# Minibinder mutations against the ClpB Clp R domain

The target was the Clp R domain of chaperone protein ClpB from Brucella suis biovar 1.

Target sequence: IEKYTERVRGFIQSAQTFALSSGNQQFTPEHILKVLIDDDEGLAASLVERAGGRVGDVRMGLQSALEKLPKVSGGNDQLYLSQPLAKVFSLAEELASKAGDSFVTVERLLTALAMEKSAKTSEILSAAGVTPTALNRVINDMRKG

Starting binder and initial baseline: SKIAKMYKNYPPKELAKAMLFNMLQAGPKAARVGRELVKEFRKDPKKLKKVLKAAKKLLKKVRKDKKLRKILEIFIKQLEEELKSQ

This is the structural model for those sequences.
């Protein structure tokens, strides 16, 4: 949490709320990516487009993946952290550290979502034309200017 | 609990993050949730020792977030108490 910006912590919390309201037991990378892509400020969507990706394809892939997640009736107030998402968080922290960042930002979280092979988001982003290499290039260009 | 059952096969590093996630999700009930989760693994002290190591490493990296540090300190204390009671 200390390593995450206030903005990223807000997205993580929004994704938790989304997962609970959807009836899911697992907190997954798909939930994180959904909230990032749907954000009104559009940073994650802009990064996808700048990397040569198709945001519409990302949304379609997310819709399909989220529909397949198990649902429970009767309401559960707690999620469990899926292993793929635990790995995404660890990778995002590593990426930020290697880049010399003081905090995990939206950009590093998105890159981790694209890189982590155990996460469905890597498959979704790849199918939409987004590679971690292209994201890194766009992010580096953005930080120069 | 059902959450602890889902975490049964997580490797220690991921288990530490998962337990911490649930403690953070619980807000003011973090201490109770932490005790329940740690107790569920009381039959596997080898794994709890590895979880404790992971939690201590994370605490060293967290310097300024007082809420997260307090929750981590609670978690570490609970892990140590469970291992001592074995």
């Amino acid at each position: 949490i200390e390593k995450y910006t206030e903005r990223v912590r807000g997205f993580i919390q929004s994704a938790q709320t989304f997962a609970l309201s959807s009836g899911n037991q697992q907190f997954t990378p798909e939930h994180i990516l959904k909230v990032l892509i749907d954000d009104d400020e559009g940073l994650a969507a802009s990064l996808v487009e700048r990397a040569g990706g198709r945001v519409g394809d990302v949304r379609m892939g997310l819709q399909s993946a989220l529909e397949k997640l198990p649902k429970v009736s009767g309401g559960n107030d707690q999620l469990y952290l899926s292993q793929p998402l635990a790995k995404v968080f660890s990778l995002a922290e590593e990426l930020a550290s290697k880049a010399g960042d003081s905090f995990v930002t939206v950009e590093r979280l998105l890159t981790a979502l694209a890189m982590e092979k155990s996460a469905k988001t890597s498959e979704i982003l790849s199918a939409a034309g987004v590679t971690p290499t292209a994201l890194n290039r766009v992010i580096n260009d953005m930080r120069k200017g | 609990s059902k959450i602890a059952k889902m975490y049964k096969n997580y490797p220690p590093k991921e288990l530490a993050k998962a337990m911490l996630f649930n403690m953070l999700q619980a807000g003011p009930k973090a201490a109770r949730v932490g005790r329940e989760l740690v107790k569920e693994f009381r039959k596997d002290p080898k794994k709890l020792k590895k979880v404790l190591k992971a939690a201590k490493k994370l605490l060293k990296k967290v310097r300024k977030d007082k809420k997260l540090r307090k929750i981590l300190e609670i978690f570490i204390k609970q892990l140590e108490e469970e291992l001592k009671s074995q």

Nothing here was measured; all structures and binding outcomes were computed.

## Y10M

Binder Tyr10, in a loop, hydrogen-bonded to the target backbone at Leu81 and Gln83 and rested against Ser82 and Gln83. With Y10M, the binder was predicted to rank far below the baseline. The mutant could not be placed reliably, probably because methionine lacks tyrosine's hydroxyl and flat ring.

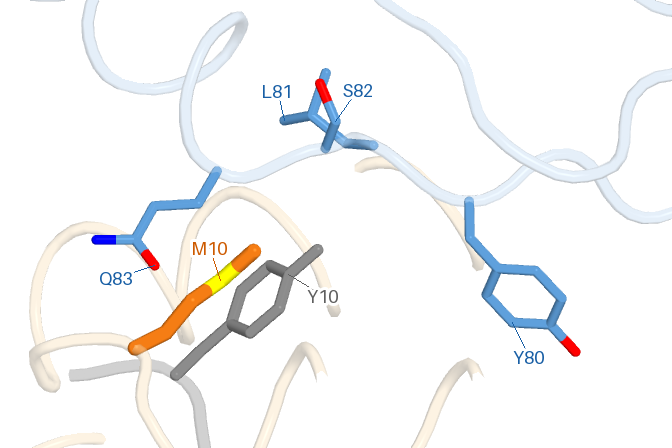
Y10M, with the old side chain in gray, the new one in orange, and target Tyr80, Leu81, Ser82 and Gln83 in blue. Throughout, dashed lines are the polar contacts of just the one model drawn; some don't hold up in repeat predictions, and the text doesn't count them.

## F21I, Q25S and K64H

On binder helix 2, Phe21 lay against target Gln16, Phe27 and Leu79 through Leu81, while Gln25 touched target Gln78 and hydrogen-bonded to the Leu79 backbone. Binder loop residue Lys64 bonded through its backbone to target Glu2. Versus the baseline, this mutant was predicted to bind far worse. No dependable complex emerged. Shrinking the helix 2 side chains was a plausible cause, though no mutation was isolated.

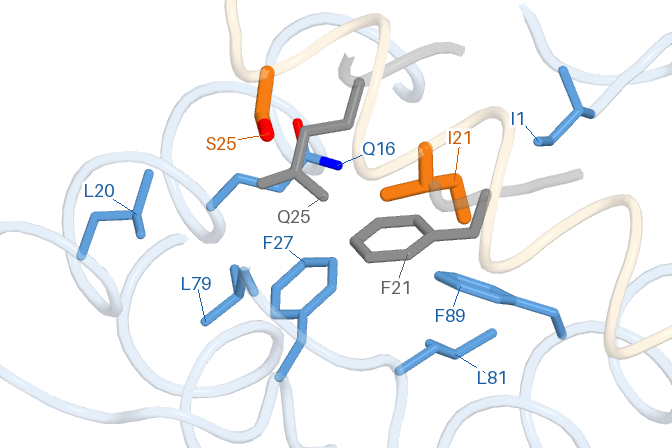
F21I and Q25S, with target residues including Gln16, Phe27, Leu79 and Leu81.

## L68I

Leu68, on binder helix 5, grazed target Glu2. L68I made predicted binding about the same and was not kept. Ile68 met target Ile1, and binder Asp65 gained a salt bridge to target Arg9, apparently without net benefit.

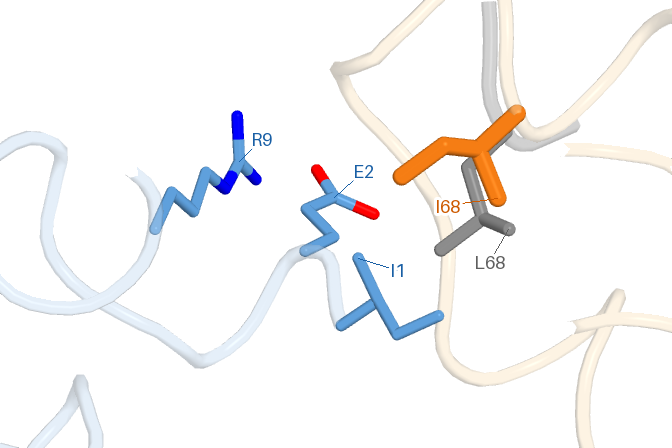
L68I with target Ile1, Glu2 and Arg9.

## Q25L

Q25L replaced the binder glutamine that touched target Gln78 and bonded to the Leu79 backbone; modelled affinity fell sharply relative to the baseline. The binding arrangement became uncertain. Leucine is similar in size but has no amide, suggesting that the hydrogen bond mattered.

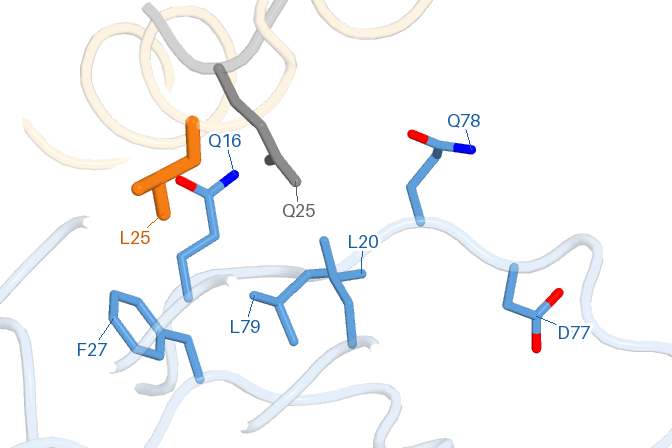
Q25L with target residues including Gln16, Gln78 and Leu79.

## R63K

Binder loop residue Arg63 hydrogen-bonded through its backbone to target Glu2. With R63K, the binder was expected to rank alongside the baseline, which stayed unchanged. The bond survived, presumably because it did not rely on the side chain.

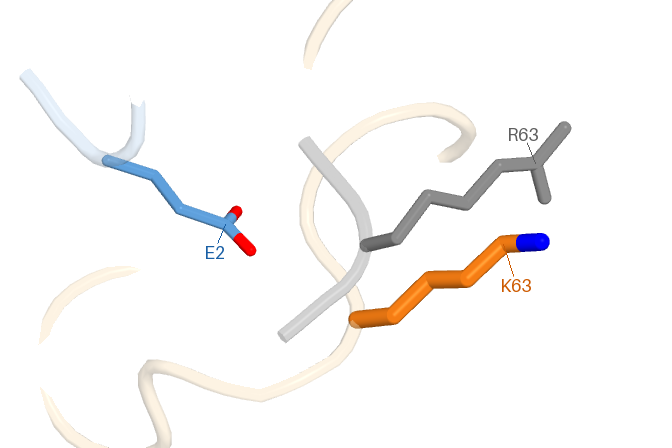
R63K with target Glu2.

## A18W

Ala18, on binder helix 2, sat against target Leu81. Versus the baseline, A18W was computed to bind much worse. No convincing placement remained, suggesting that the bulky indole could not fit where a methyl group had.

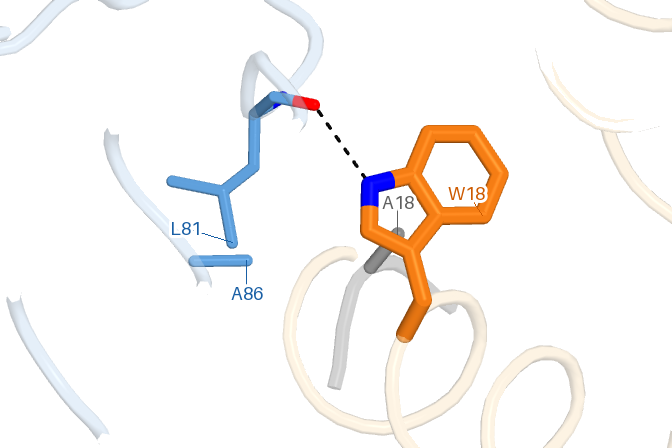
A18W with target Leu81 and Ala86.

## K61Y

Lys61, on binder helix 4, lay near the similarly charged target Lys3. K61Y made predicted binding stronger and became the baseline. Tyr61 rested against target Ser97, and binder Asp65 formed a salt bridge with target Arg9. That bridge had also appeared with L68I, so relief of repulsion and the new ring contact seemed likelier explanations.

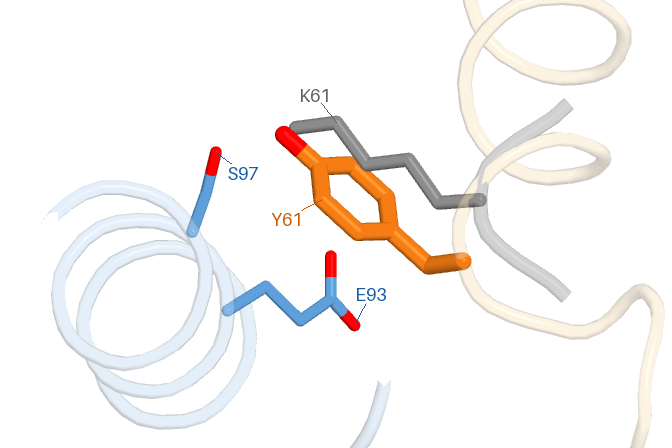
K61Y with target Glu93 and Ser97, the old binder overlaid on the new pose.

## K2A, E14N and F21W

Lys2, on binder helix 1, had no lasting target contact. On helix 2, Glu14 touched target Gln83, Ala86 and Lys87, and Phe21 occupied the patch around target Phe27. This mutant changed all three; predicted affinity dropped far below the baseline's. The complex was poorly defined. Tryptophan may have crowded the patch, but its effect could not be separated from the others.

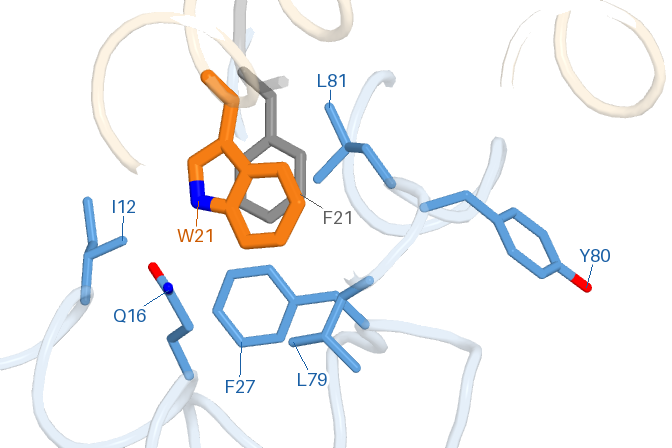
F21W with target residues including Gln16, Phe27, Tyr80 and Leu81.

## F21N

Binder Phe21 contacted target Gln16, Phe27, Leu79, Tyr80 and Leu81. With F21N, the binder ranked far below the baseline in predicted binding. Its placement was unreliable, probably because a small polar amide could not replace a ring on this largely hydrophobic surface.

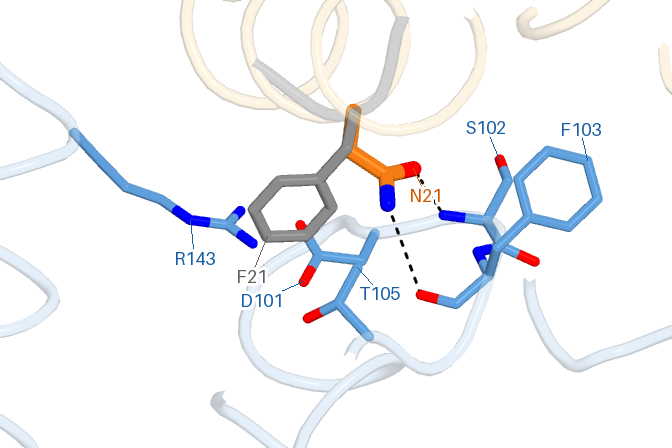
F21N with target residues including Asp101, Ser102 and Phe103, the old binder overlaid on the new pose.

## K17H, N22Q and K67I

On binder helix 2, Lys17 touched target Ala86, Phe89 and Ser90 and formed a salt bridge with Glu93, while binder Asn22 bonded to the target Leu79 backbone. Lys67, on binder helix 5, had no steady partner. Versus the baseline, this mutant was predicted to bind far better, and all three mutations were carried forward.

His17 lay against target Phe89 and Ser90 without the salt bridge. Gln22 kept the backbone bond and added a hydrogen bond to target Gln78, and Ile67 met target Arg9. Glutamine's longer reach and the altered packing may have helped, but no mutation could be credited alone.

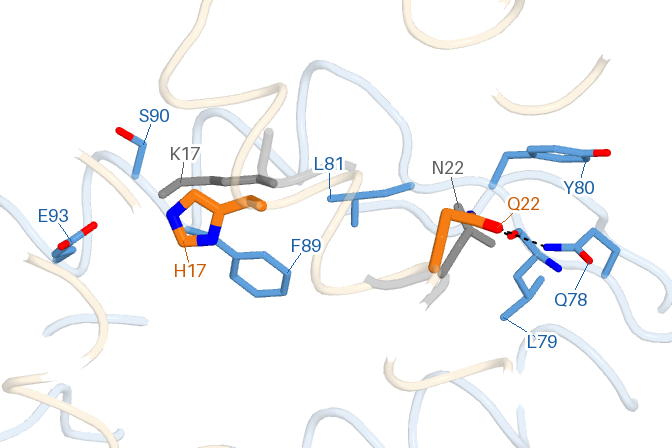
K17H and N22Q with target residues including Gln78, Leu79, Phe89 and Ser90.

## Y7W

Tyr7, on binder helix 1, hydrogen-bonded to the target Leu81 backbone. Y7W made modelled binding much weaker. Trp7 only brushed Leu81, and binder Gln22 lost its bond to the target Leu79 backbone. The larger ring, lacking a hydroxyl, probably disturbed the fit along this loop.

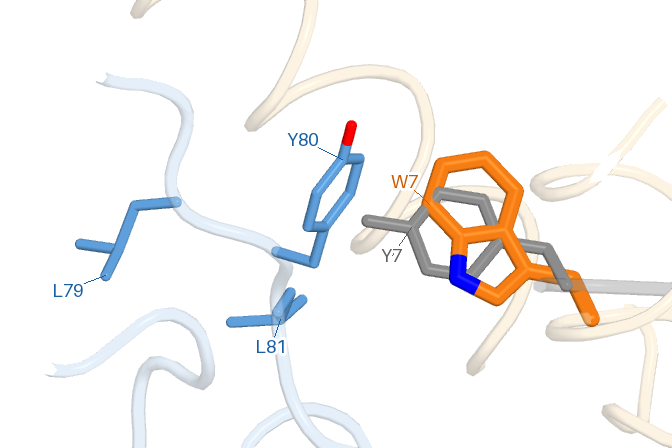
Y7W with target Leu79, Tyr80 and Leu81.

## K57Y

K57Y replaced a lysine on binder helix 4 that skimmed target Glu93; predicted affinity roughly matched the baseline's, and the mutation was dropped. Tyr57 found no consistent partner, and contacts gained and lost elsewhere apparently balanced out.

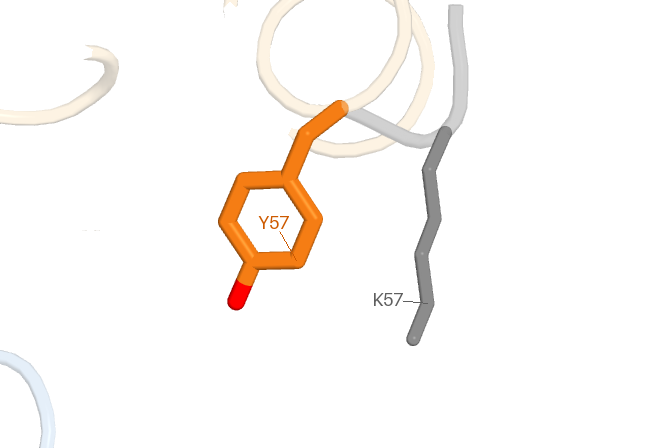
K57Y, the old binder overlaid on the new pose, with no target residue near enough to draw.

## L58R

Leu58, on binder helix 4, made marginal contact with target Glu93. With L58R, the binder was predicted to rank slightly above the baseline, and it became the new one. Arg58 lay against Glu93 in a salt bridge, and binder His17 gained a hydrogen bond to target Ser90. Charge pairing plausibly supplied the small gain.

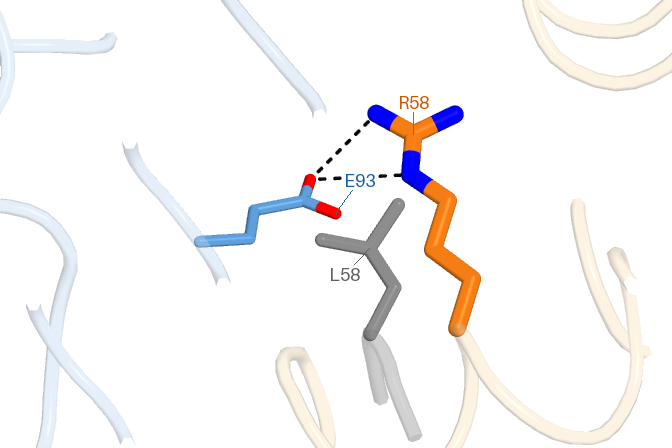
L58R with target Glu93.

## E14A

Glu14, on binder helix 2, rested against target Ala86 and Lys87. Versus the baseline, E14A was expected to bind slightly worse. Ala14 scarcely reached Ala86, and binder Tyr10 lost its bond to the target Gln83 backbone. Glutamate's length, or its charge near Lys87, may have offered modest support.

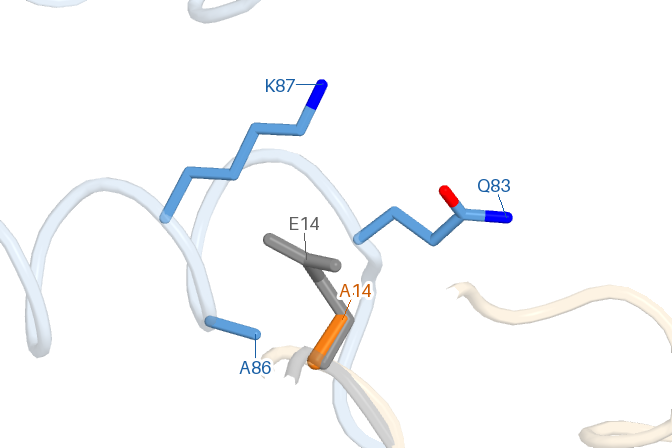
E14A with target Gln83, Ala86 and Lys87.

## D44N, R58L and Y61K

Binder loop residue Asp44 had no regular target contact, Arg58 paired with target Glu93, and Tyr61 touched target Glu93 and Ser97. Together, the mutations made predicted binding weaker. Leu58 and Lys61 still touched Glu93, but the salt bridge and Ser97 contact disappeared. Since Asn44 also lacked a partner, reversing two earlier gains was the likely cause.

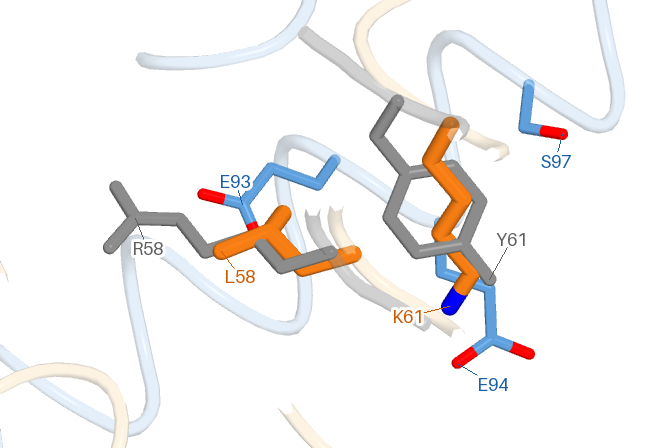
Y61K and R58L with target Glu93, Glu94 and Ser97.

## Q25M

Q25M replaced the binder glutamine that lay against target Leu79 and bonded to its backbone; computed affinity decreased relative to the baseline. Met25 only grazed target Gln16 and Leu79. The penalty was milder than with leucine, perhaps because methionine is more flexible, but neither could supply the amide's hydrogen bond.

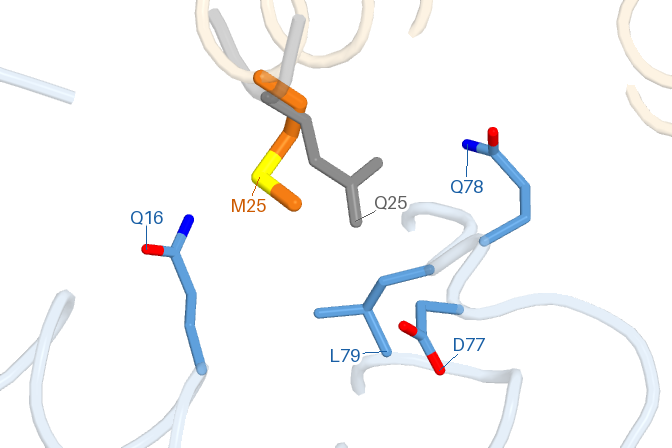
Q25M with target Gln16, Asp77, Gln78 and Leu79.

## M6N

Met6, on binder helix 1, leaned on target Tyr80. With M6N, the binder was predicted to rank alongside the baseline, so methionine stayed. Asn6 kept the contact, suggesting that it did not require a hydrophobic side chain.

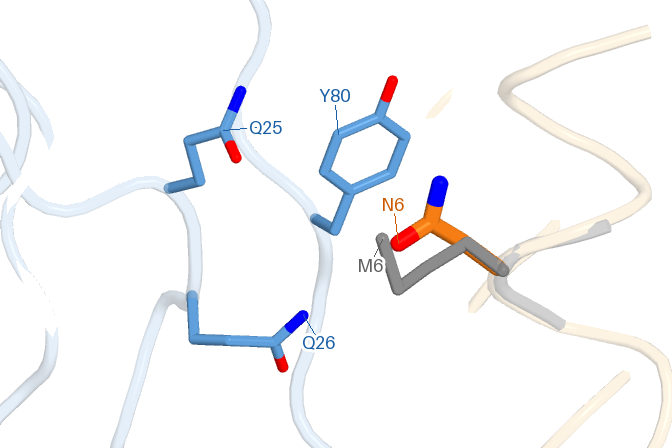
M6N with target Gln25, Gln26 and Tyr80.

## The final design and the target's preferences

The best design carried K17H, N22Q, L58R, K61Y and K67I. It was predicted to bind far better than the starting binder, with a confidently modelled interface.

Final sequence: SKIAKMYKNYPPKELAHAMLFQMLQAGPKAARVGRELVKEFRKDPKKLKKVLKAAKKRLKYVRKDKILRKILEIFIKQLEEELKSQ

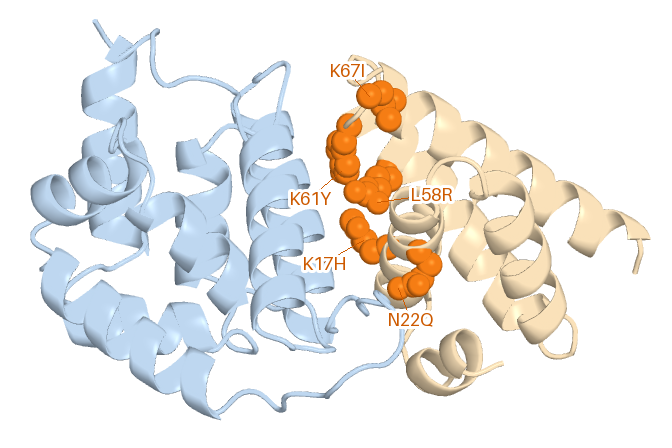
The final complex, with the target in pale blue, the binder in pale orange and side chains differing from the start as orange spheres.

The predictions favored a binder that hydrogen-bonded to the backbone of the target loop spanning Gln78 to Gln83, using binder Tyr7, Tyr10, Gln22 and Gln25. Beside these, they favored phenylalanine at binder position 21, covering the patch around target Phe27, and a small side chain at 18, against target Leu81. Changes to avoid included replacing either tyrosine, a hydrophobic residue at 25, bulk at 18 and a small polar residue at 21. Isoleucine and tryptophan at 21 also fared poorly, though only tested alongside other mutations.

Along the target helix from Ala86 to Ser97, the predictions favored tyrosine over lysine at binder position 61 and, slightly, arginine at 58 and glutamate at 14. Binder His17, Gln22 and Ile67 were supported only as a set. The substitutions tried at binder positions 6, 57, 63 and 68 made little predicted difference.